Q: What surface does this minibinder cover on its target, the flagellar protein FlgN from Planctomycetota?
Target sequence: MNIWFDELIETFDRLLATYRELLETAKIKYHCLVSGHIAELEMLIYREKNQVEIAQLLEEKRQNIVNHYCQFYDIQEKNITVTSLISKIDNICREKICSCLDNLKHVIKELQEINQTNMTLIHYSLEITEDVMKIFCPSAYQYPVYQHTGKKQDNKFPKIFIDTEM
Starting binder sequence: MSSSKRTRRRRLAKRPREYLAGLKFLERIYVEMLSELIGDDDDDDDDDDDDDDDDDDIVDAIFEKWNRFLSRFLKRLFD

Backbone model:
């Protein structure tokens, strides 16, 4: 069995495990956002950052494995995809890689969906919180950084309302 | 202001500053993470600057970069 393909399969297994962890972290973030438990988000964000770092290192490793294979066999095709490359290997190795690719596609699609949901929750939570601040603390709402410009000169919204467009 | 949000506002009234601070902390960490790890995708080259550069919704920008990172990874595998 070719050691090159064994290393590629292992790298895909680690990528899949890492993206499954990212998906789980995103689901926990969803629950924290729905419950309003923002203090727990700090730990989840650092966890997510570490998971992304691992995924990037694994993707670099995957690319290097593919590049070394192409150099060894003198394949000049630019940007050869994994699916194109594995069409030339034995059935057992191809099945393992294809299974990982299918699972990765599924996990990443779920991750994209939950990321979209989390974005919507954060957006509405910010809007609601700002509305509450306007009602209960009108004078405290003079934080220009809240709006959108960092125009510190504040030449347009210094009057407490601030805003922009100025 | 009889907005129908009265019940929900009462639950959040004691913590709106903490909630807002937590969301802004989230924004800062994601911006740092995305700038360092994922890199920048010059999707807006005509940054006309007539708008003073501040994205109206930094949270949307962060999650859009995250989704582009994921889509580009899949594209390298399949396309």
């Amino acid at each position: 069995m070719n050691i090159w393909f064994d290393e590629l399969i292992e790298t895909f297994d680690r990528l899949l495990a890492t993206y499954r962890e990212l998906l789980e972290t995103a689901k926990i973030k969803y629950h924290c956002l729905v419950s309003g438990h923002i203090a727990e988000l700090e730990m989840l964000i650092y966890r997510e950052k570490n998971q992304v770092e691992i995924a990037q290192l694994l993707e670099e490793k995957r690319q290097n494995i593919v590049n070394h294979y192409c150099q060894f066999y003198d394949i000049q095709e630019k940007n050869i995809t994994v699916t194109s490359l594995i069409s030339k290997i034995d059935n057992i190795c191809r099945e393992k890689i294809c299974s990982c690719l299918d699972n990765l596609k599924h996990v990443i699609k779920e991750l994209q969906e939950i990321n979209q949901t989390n974005m919507t929750l954060i957006h509405y939570s910010l809007e609601i919180t700002e509305d509450v601040m306007k009602i209960f603390c009108p004078s405290a709402y003079q934080y220009p950084v809240y709006q959108h410009t960092g125009k510190k000169q504040d030449n347009k919204f210094p009057k407490i309302f601030i805003d922009t467009e100025m | 202001m009889s907005s129908s949000k009265r019940t929900r506002r009462r639950r959040l009234a004691k913590r709106p500053r903490e909630y807002l601070a937590g969301l802004k902390f989230l924004e800062r960490i994601y911006v740092e993470m995305l700038s360092e790890l994922i890199g920048d995708d010059d999707d807006d080259d005509d940054d006309d600057d007539d708008d003073d550069d501040d994205d109206d919704d930094i949270v949307d920008a962060i999650f859009e970069k995250w989704n582009r990172f994921l889509s580009r990874f899949l594209k390298r595998l399949f396309d």

A: Two binder helices lie along a largely helical face that mixes nonpolar patches with charged side chains. Every structure and binding outcome here is computed, not measured. Each mutant is compared with the parent sequence, the best design up to that point.

Q: Binder L74, in the second helix, rests against target K105 and I108. What does L74A do?

A: Predicted affinity decreases, and the mutant cannot be placed reliably on the target. Alanine is probably too short to cover I108 and the lysine's nonpolar stem.

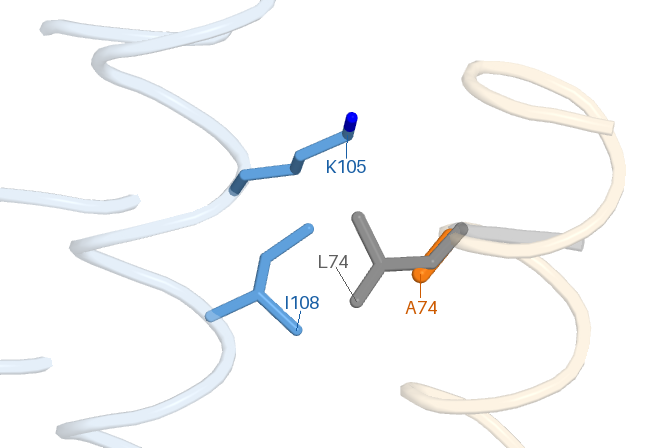
L74A beside target K105 and I108, with the old side chain gray, the new one orange and target residues blue. Only one of the repeated predictions is pictured each time, with dashes for its possible hydrogen bonds; the description keeps to bonds found in a majority of the models.

Q: In the first helix, binder Y30 hydrogen-bonds to target K29 and E48. How does Y30F fare?

A: It is a poorer predicted binder, with no dependable binding arrangement. Only the hydroxyl is removed, which suggests that its hydrogen bonds help position the helix.

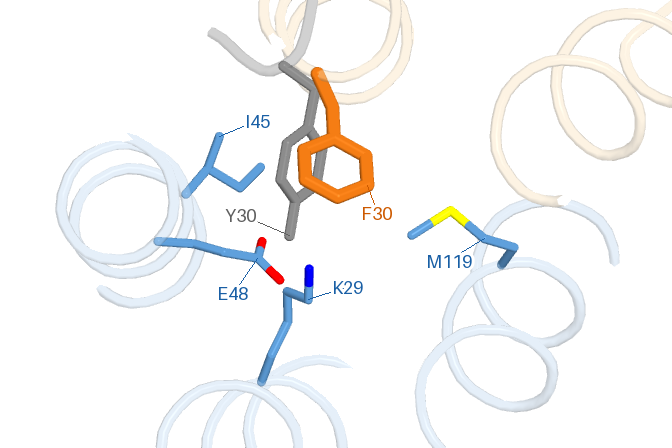
Y30F with target K29, I45, E48 and M119.

Q: What about F78A? Binder F78 ends the second helix against target T83, L101 and K105.

A: The change is computed to be unfavorable. The binder's position becomes uncertain, plausibly because a methyl group cannot replace the ring's broad nonpolar contact.

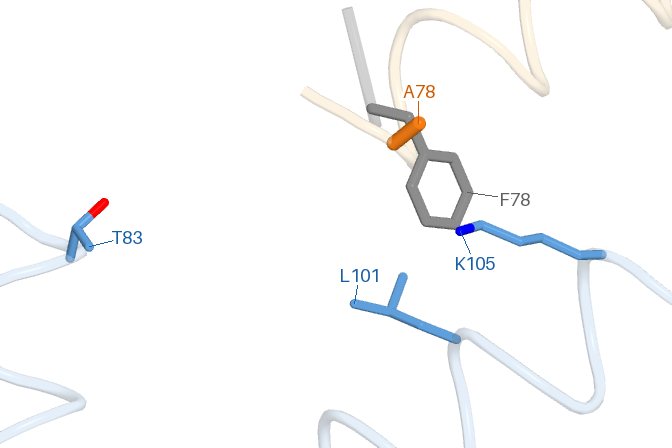
F78A with target T83, L101 and K105.

Q: Binder R17 touches target M133. What happens with R17Q?

A: It is predicted to be tolerated, with no clear gain, so R17 stays. Glutamine also touches M133, so that contact seems not to need a charge.

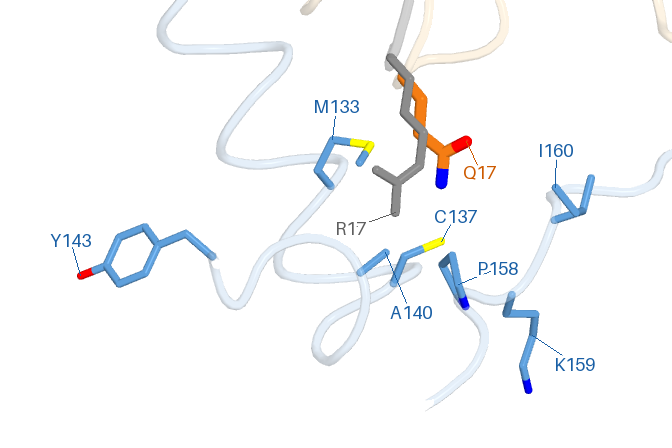
R17Q with target M133 and its neighbors.

Q: Binder L26 sits against target I45 and I122. What comes of L26F?

A: Predicted affinity increases, and this mutant becomes the parent sequence. The ring keeps both contacts and reaches target L41, apparently filling a nonpolar space more fully. Nearby, binder I29 gains contact with target E42, and binder M33 with target I45.

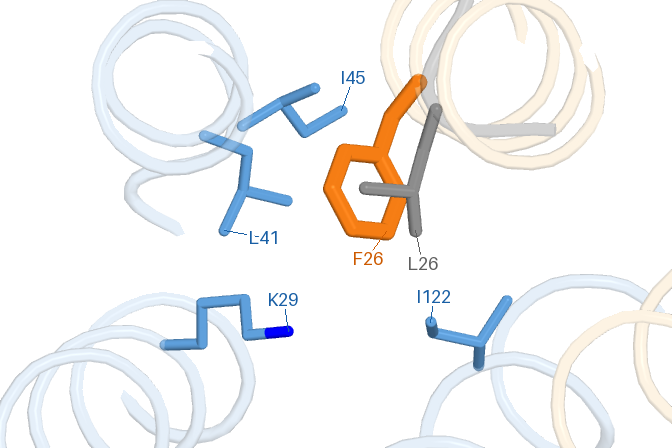
L26F with target K29, L41, I45 and I122.

Q: Binder L77 nestles among target F12, R62 and L101, while its backbone hydrogen-bonds to V82 and T83. And L77K?

A: Predicted affinity is far lower, and no convincing complex emerges. The likely cost is putting a positive charge into a greasy site beside an arginine.

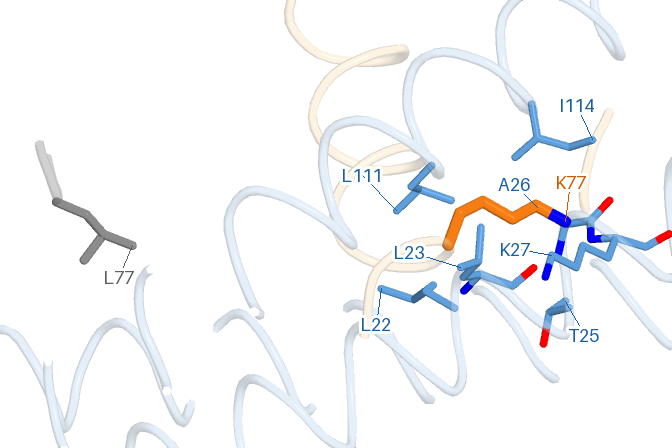
L77K laid onto the parent's pose, with target residues including L22, A26, L111 and I114.

Q: One mutant combines Y19F, D56S and W66Y. Binder Y19 touches target G36, I38, S125 and T129, hydrogen-bonding to S125. Binder D56 has no steady partner, and binder W66 meets target E48, V52 and N115. What is the result?

A: The combination is predicted to be advantageous, and all three changes carry forward. Binder F19 keeps the packing without the hydrogen bond, S56 touches target H123, and Y66 hydrogen-bonds to target E48 while still meeting N115. That hydroxyl may suit the acidic partner, but the binder also shifts, and no single change can be credited.

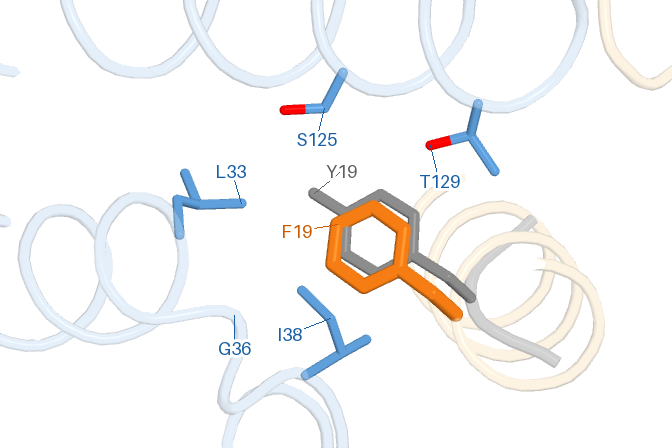
Y19F with target L33, G36, I38, S125 and T129.

Q: Binder E27 only grazes target L126. What does E27Y do?

A: It is computed to be unfavorable. Tyrosine reaches target I122, but on the other helix binder D60 loses target M119, and binder N67 loses packing with Q112 and a hydrogen bond to N115. The added bulk may disturb how the two helices sit.

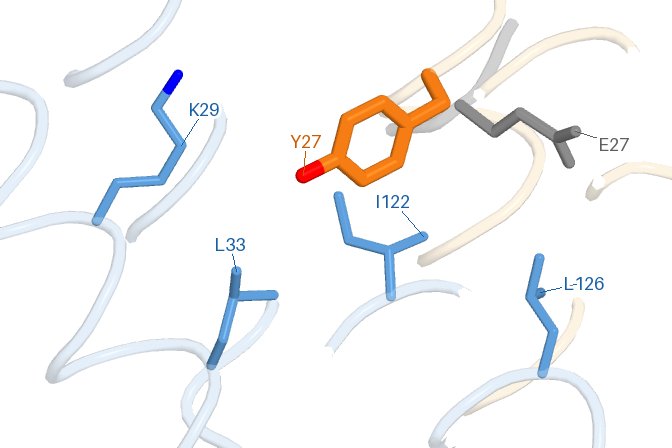
E27Y with target K29, L33, I122 and L126.

Q: Binder M33 lies against target I45, E48 and K49. How about M33Q?

A: This is a better predicted binder and the new parent sequence. Glutamine keeps I45 and K49, adds Y46 and hydrogen-bonds to K49. A similarly long side chain with a polar tip seems to suit this partly charged patch.

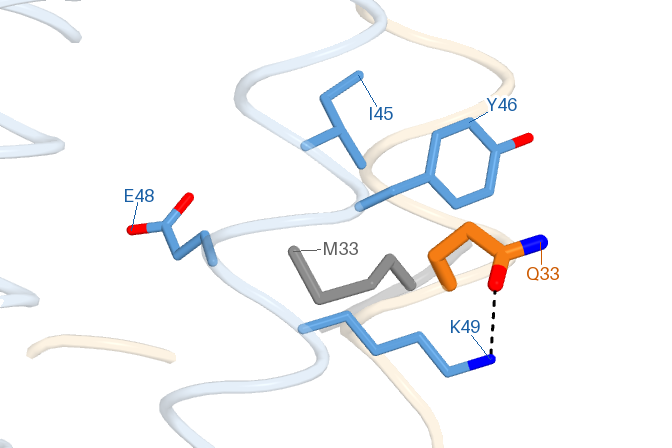
M33Q with target I45, Y46, E48 and K49.

Q: What about P16L, D55Q and F63I together? Binder P16 touches target M133, D55 lies near the like-charged target E130, and F63 covers target N115, N118, M119 and I122.

A: Predicted affinity decreases sharply. L16 adds target V132 and Q55 has no steady contact, while I63 loses N118 and I122. Losing the ring may outweigh any relief of charge repulsion, though the effects cannot be separated.

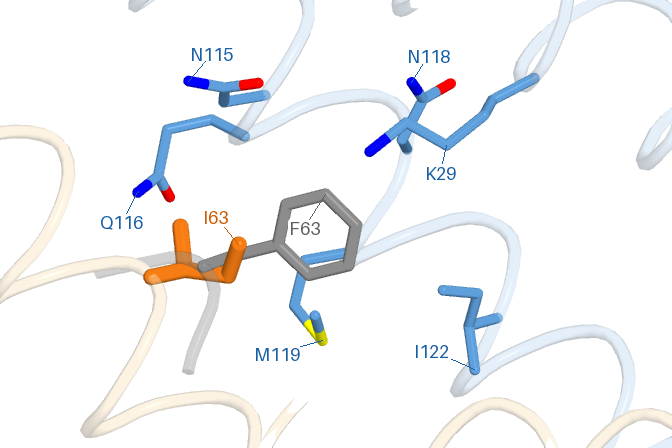
F63I with target residues including N115, N118, M119 and I122.

Q: Another mutant carries F26L, F63Y and E64R. Binder F26 contacts target K29, L41, I45 and I122, F63 has the partners just described, and E64 skims target M119. How does it do?

A: It is predicted to be strongly damaging. Y63 keeps its packing and hydrogen-bonds to target K29, and R64 still just brushes M119. L26 loses K29 and I122, and binder Q33 loses its hydrogen bond to K49. Undoing L26F probably contributes, but the other changes may too.

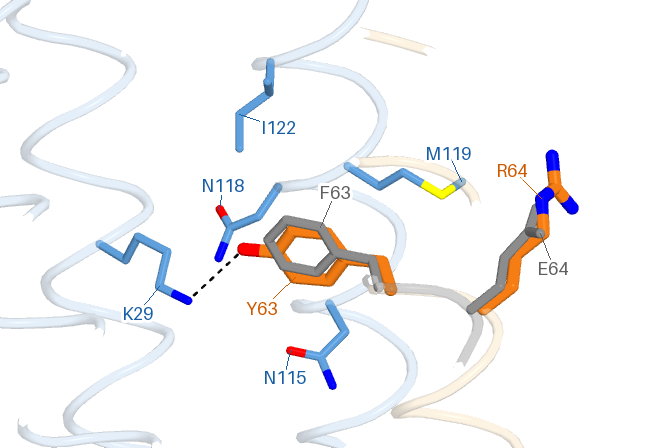
F63Y and E64R with target K29, N115, N118, M119 and I122.

Q: Besides bonding to target K29 and E48, binder Y30 now leans on I45 and E48. What follows from Y30K?

A: The mutant is a much poorer predicted binder, without a trustworthy pose. Lysine might pair with E48, but it would face K29's positive charge and lacks a ring. Together with Y30F, this suggests the site favors both ring and hydroxyl.

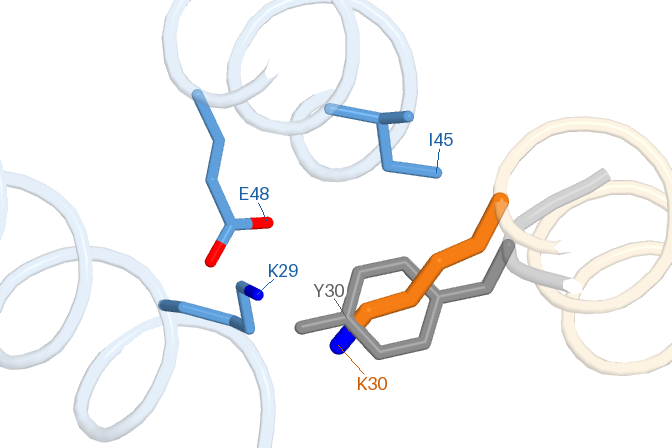
Y30K with target K29, I45 and E48.

Q: Binder G22 hardly reaches target I38. What does G22R bring?

A: Predicted affinity is about unchanged, so glycine stays. Arginine touches target I38 and A39, while binder I29 loses target Y46. There appears to be room here, but little reward for using it.

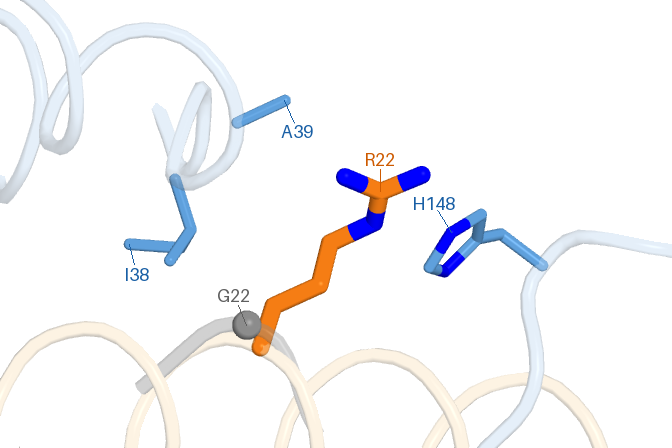
G22R with target I38, A39 and H148.

Q: Binder F73 fits among target L15, Y19, E59, L104 and I108. And F73W?

A: Predicted affinity is lower. Tryptophan keeps those partners and hydrogen-bonds to E59, but binder F69 loses target V52, L70 loses target Y19, and L77 loses its backbone bond to target V82. The larger ring may nudge the helix out of place.

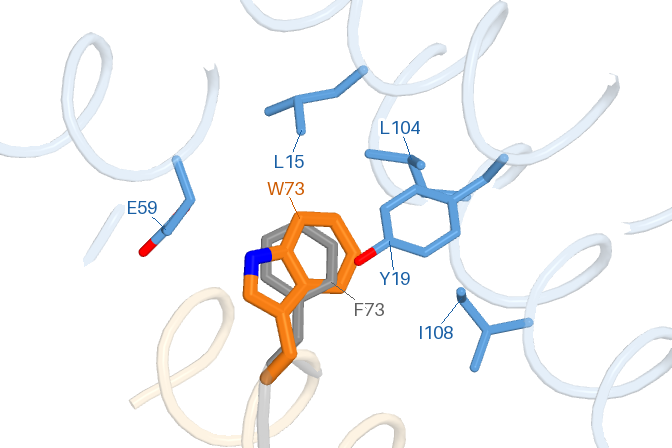
F73W with target L15, Y19, E59, L104 and I108.

Q: What of I29F, L37R and F73Y together? Binder I29 touches target I45 and Y46, L37 lies along target K49, V52, E53 and Q56, and F73 occupies that same pocket.

A: They are computed to be strongly unfavorable. F29 adds target E42, but R37 packs only against E53, keeping a backbone bond to Q56. Y73 hydrogen-bonds to E59 yet loses L15 and L104. Lost nonpolar packing is a plausible cause, though no one change can be blamed.

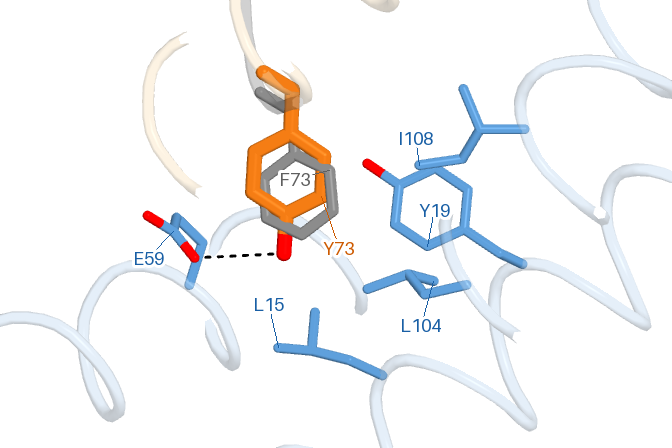
F73Y with target L15, Y19, E59, L104 and I108.

Q: Which design comes out best overall?

A: The one carrying Y19F, L26F, M33Q, D56S and W66Y. Its predicted affinity is far higher than the starting binder's, and its interface is modelled with confidence.
Final sequence: MSSSKRTRRRRLAKRPREFLAGLKFFERIYVEQLSELIGDDDDDDDDDDDDDDDDSDIVDAIFEKYNRFLSRFLKRLFD

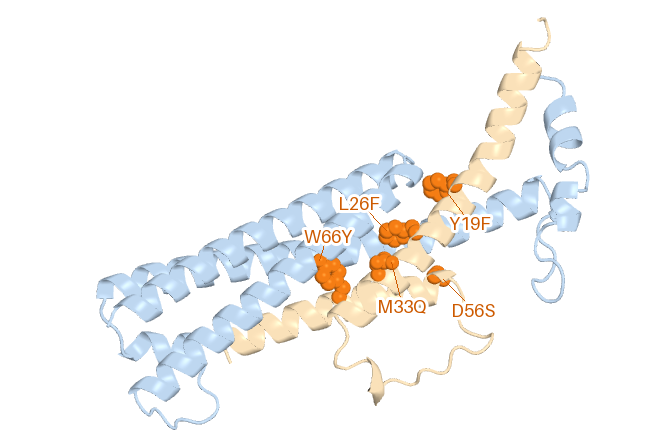
The final complex, with the target pale blue, the binder pale orange and side chains that differ from the start as orange spheres.

Q: So what does this target want from a binder?

A: The predictions favor a nonpolar cluster at the end of the second helix: binder F73, L74, L77 and F78, against target F12, L15, L101, L104 and I108. On the first helix, they favor phenylalanine at 26, against target L41, I45 and I122. They also favor polar tips facing the target's charges, with binder Y30 bonding to K29 and E48, and binder Q33 to K49.

Binder F19, S56 and Y66 are supported only as a set, and the case for keeping L37 and F63 also comes from combined changes. Positions 17 and 22 appear more permissive.

The predictions argue against trimming 74 or 78 to alanine, placing lysine at 30 or 77, removing Y30's hydroxyl, and adding bulk at 27 or 73. A new hydrogen bond does not seem to pay when the surrounding packing suffers.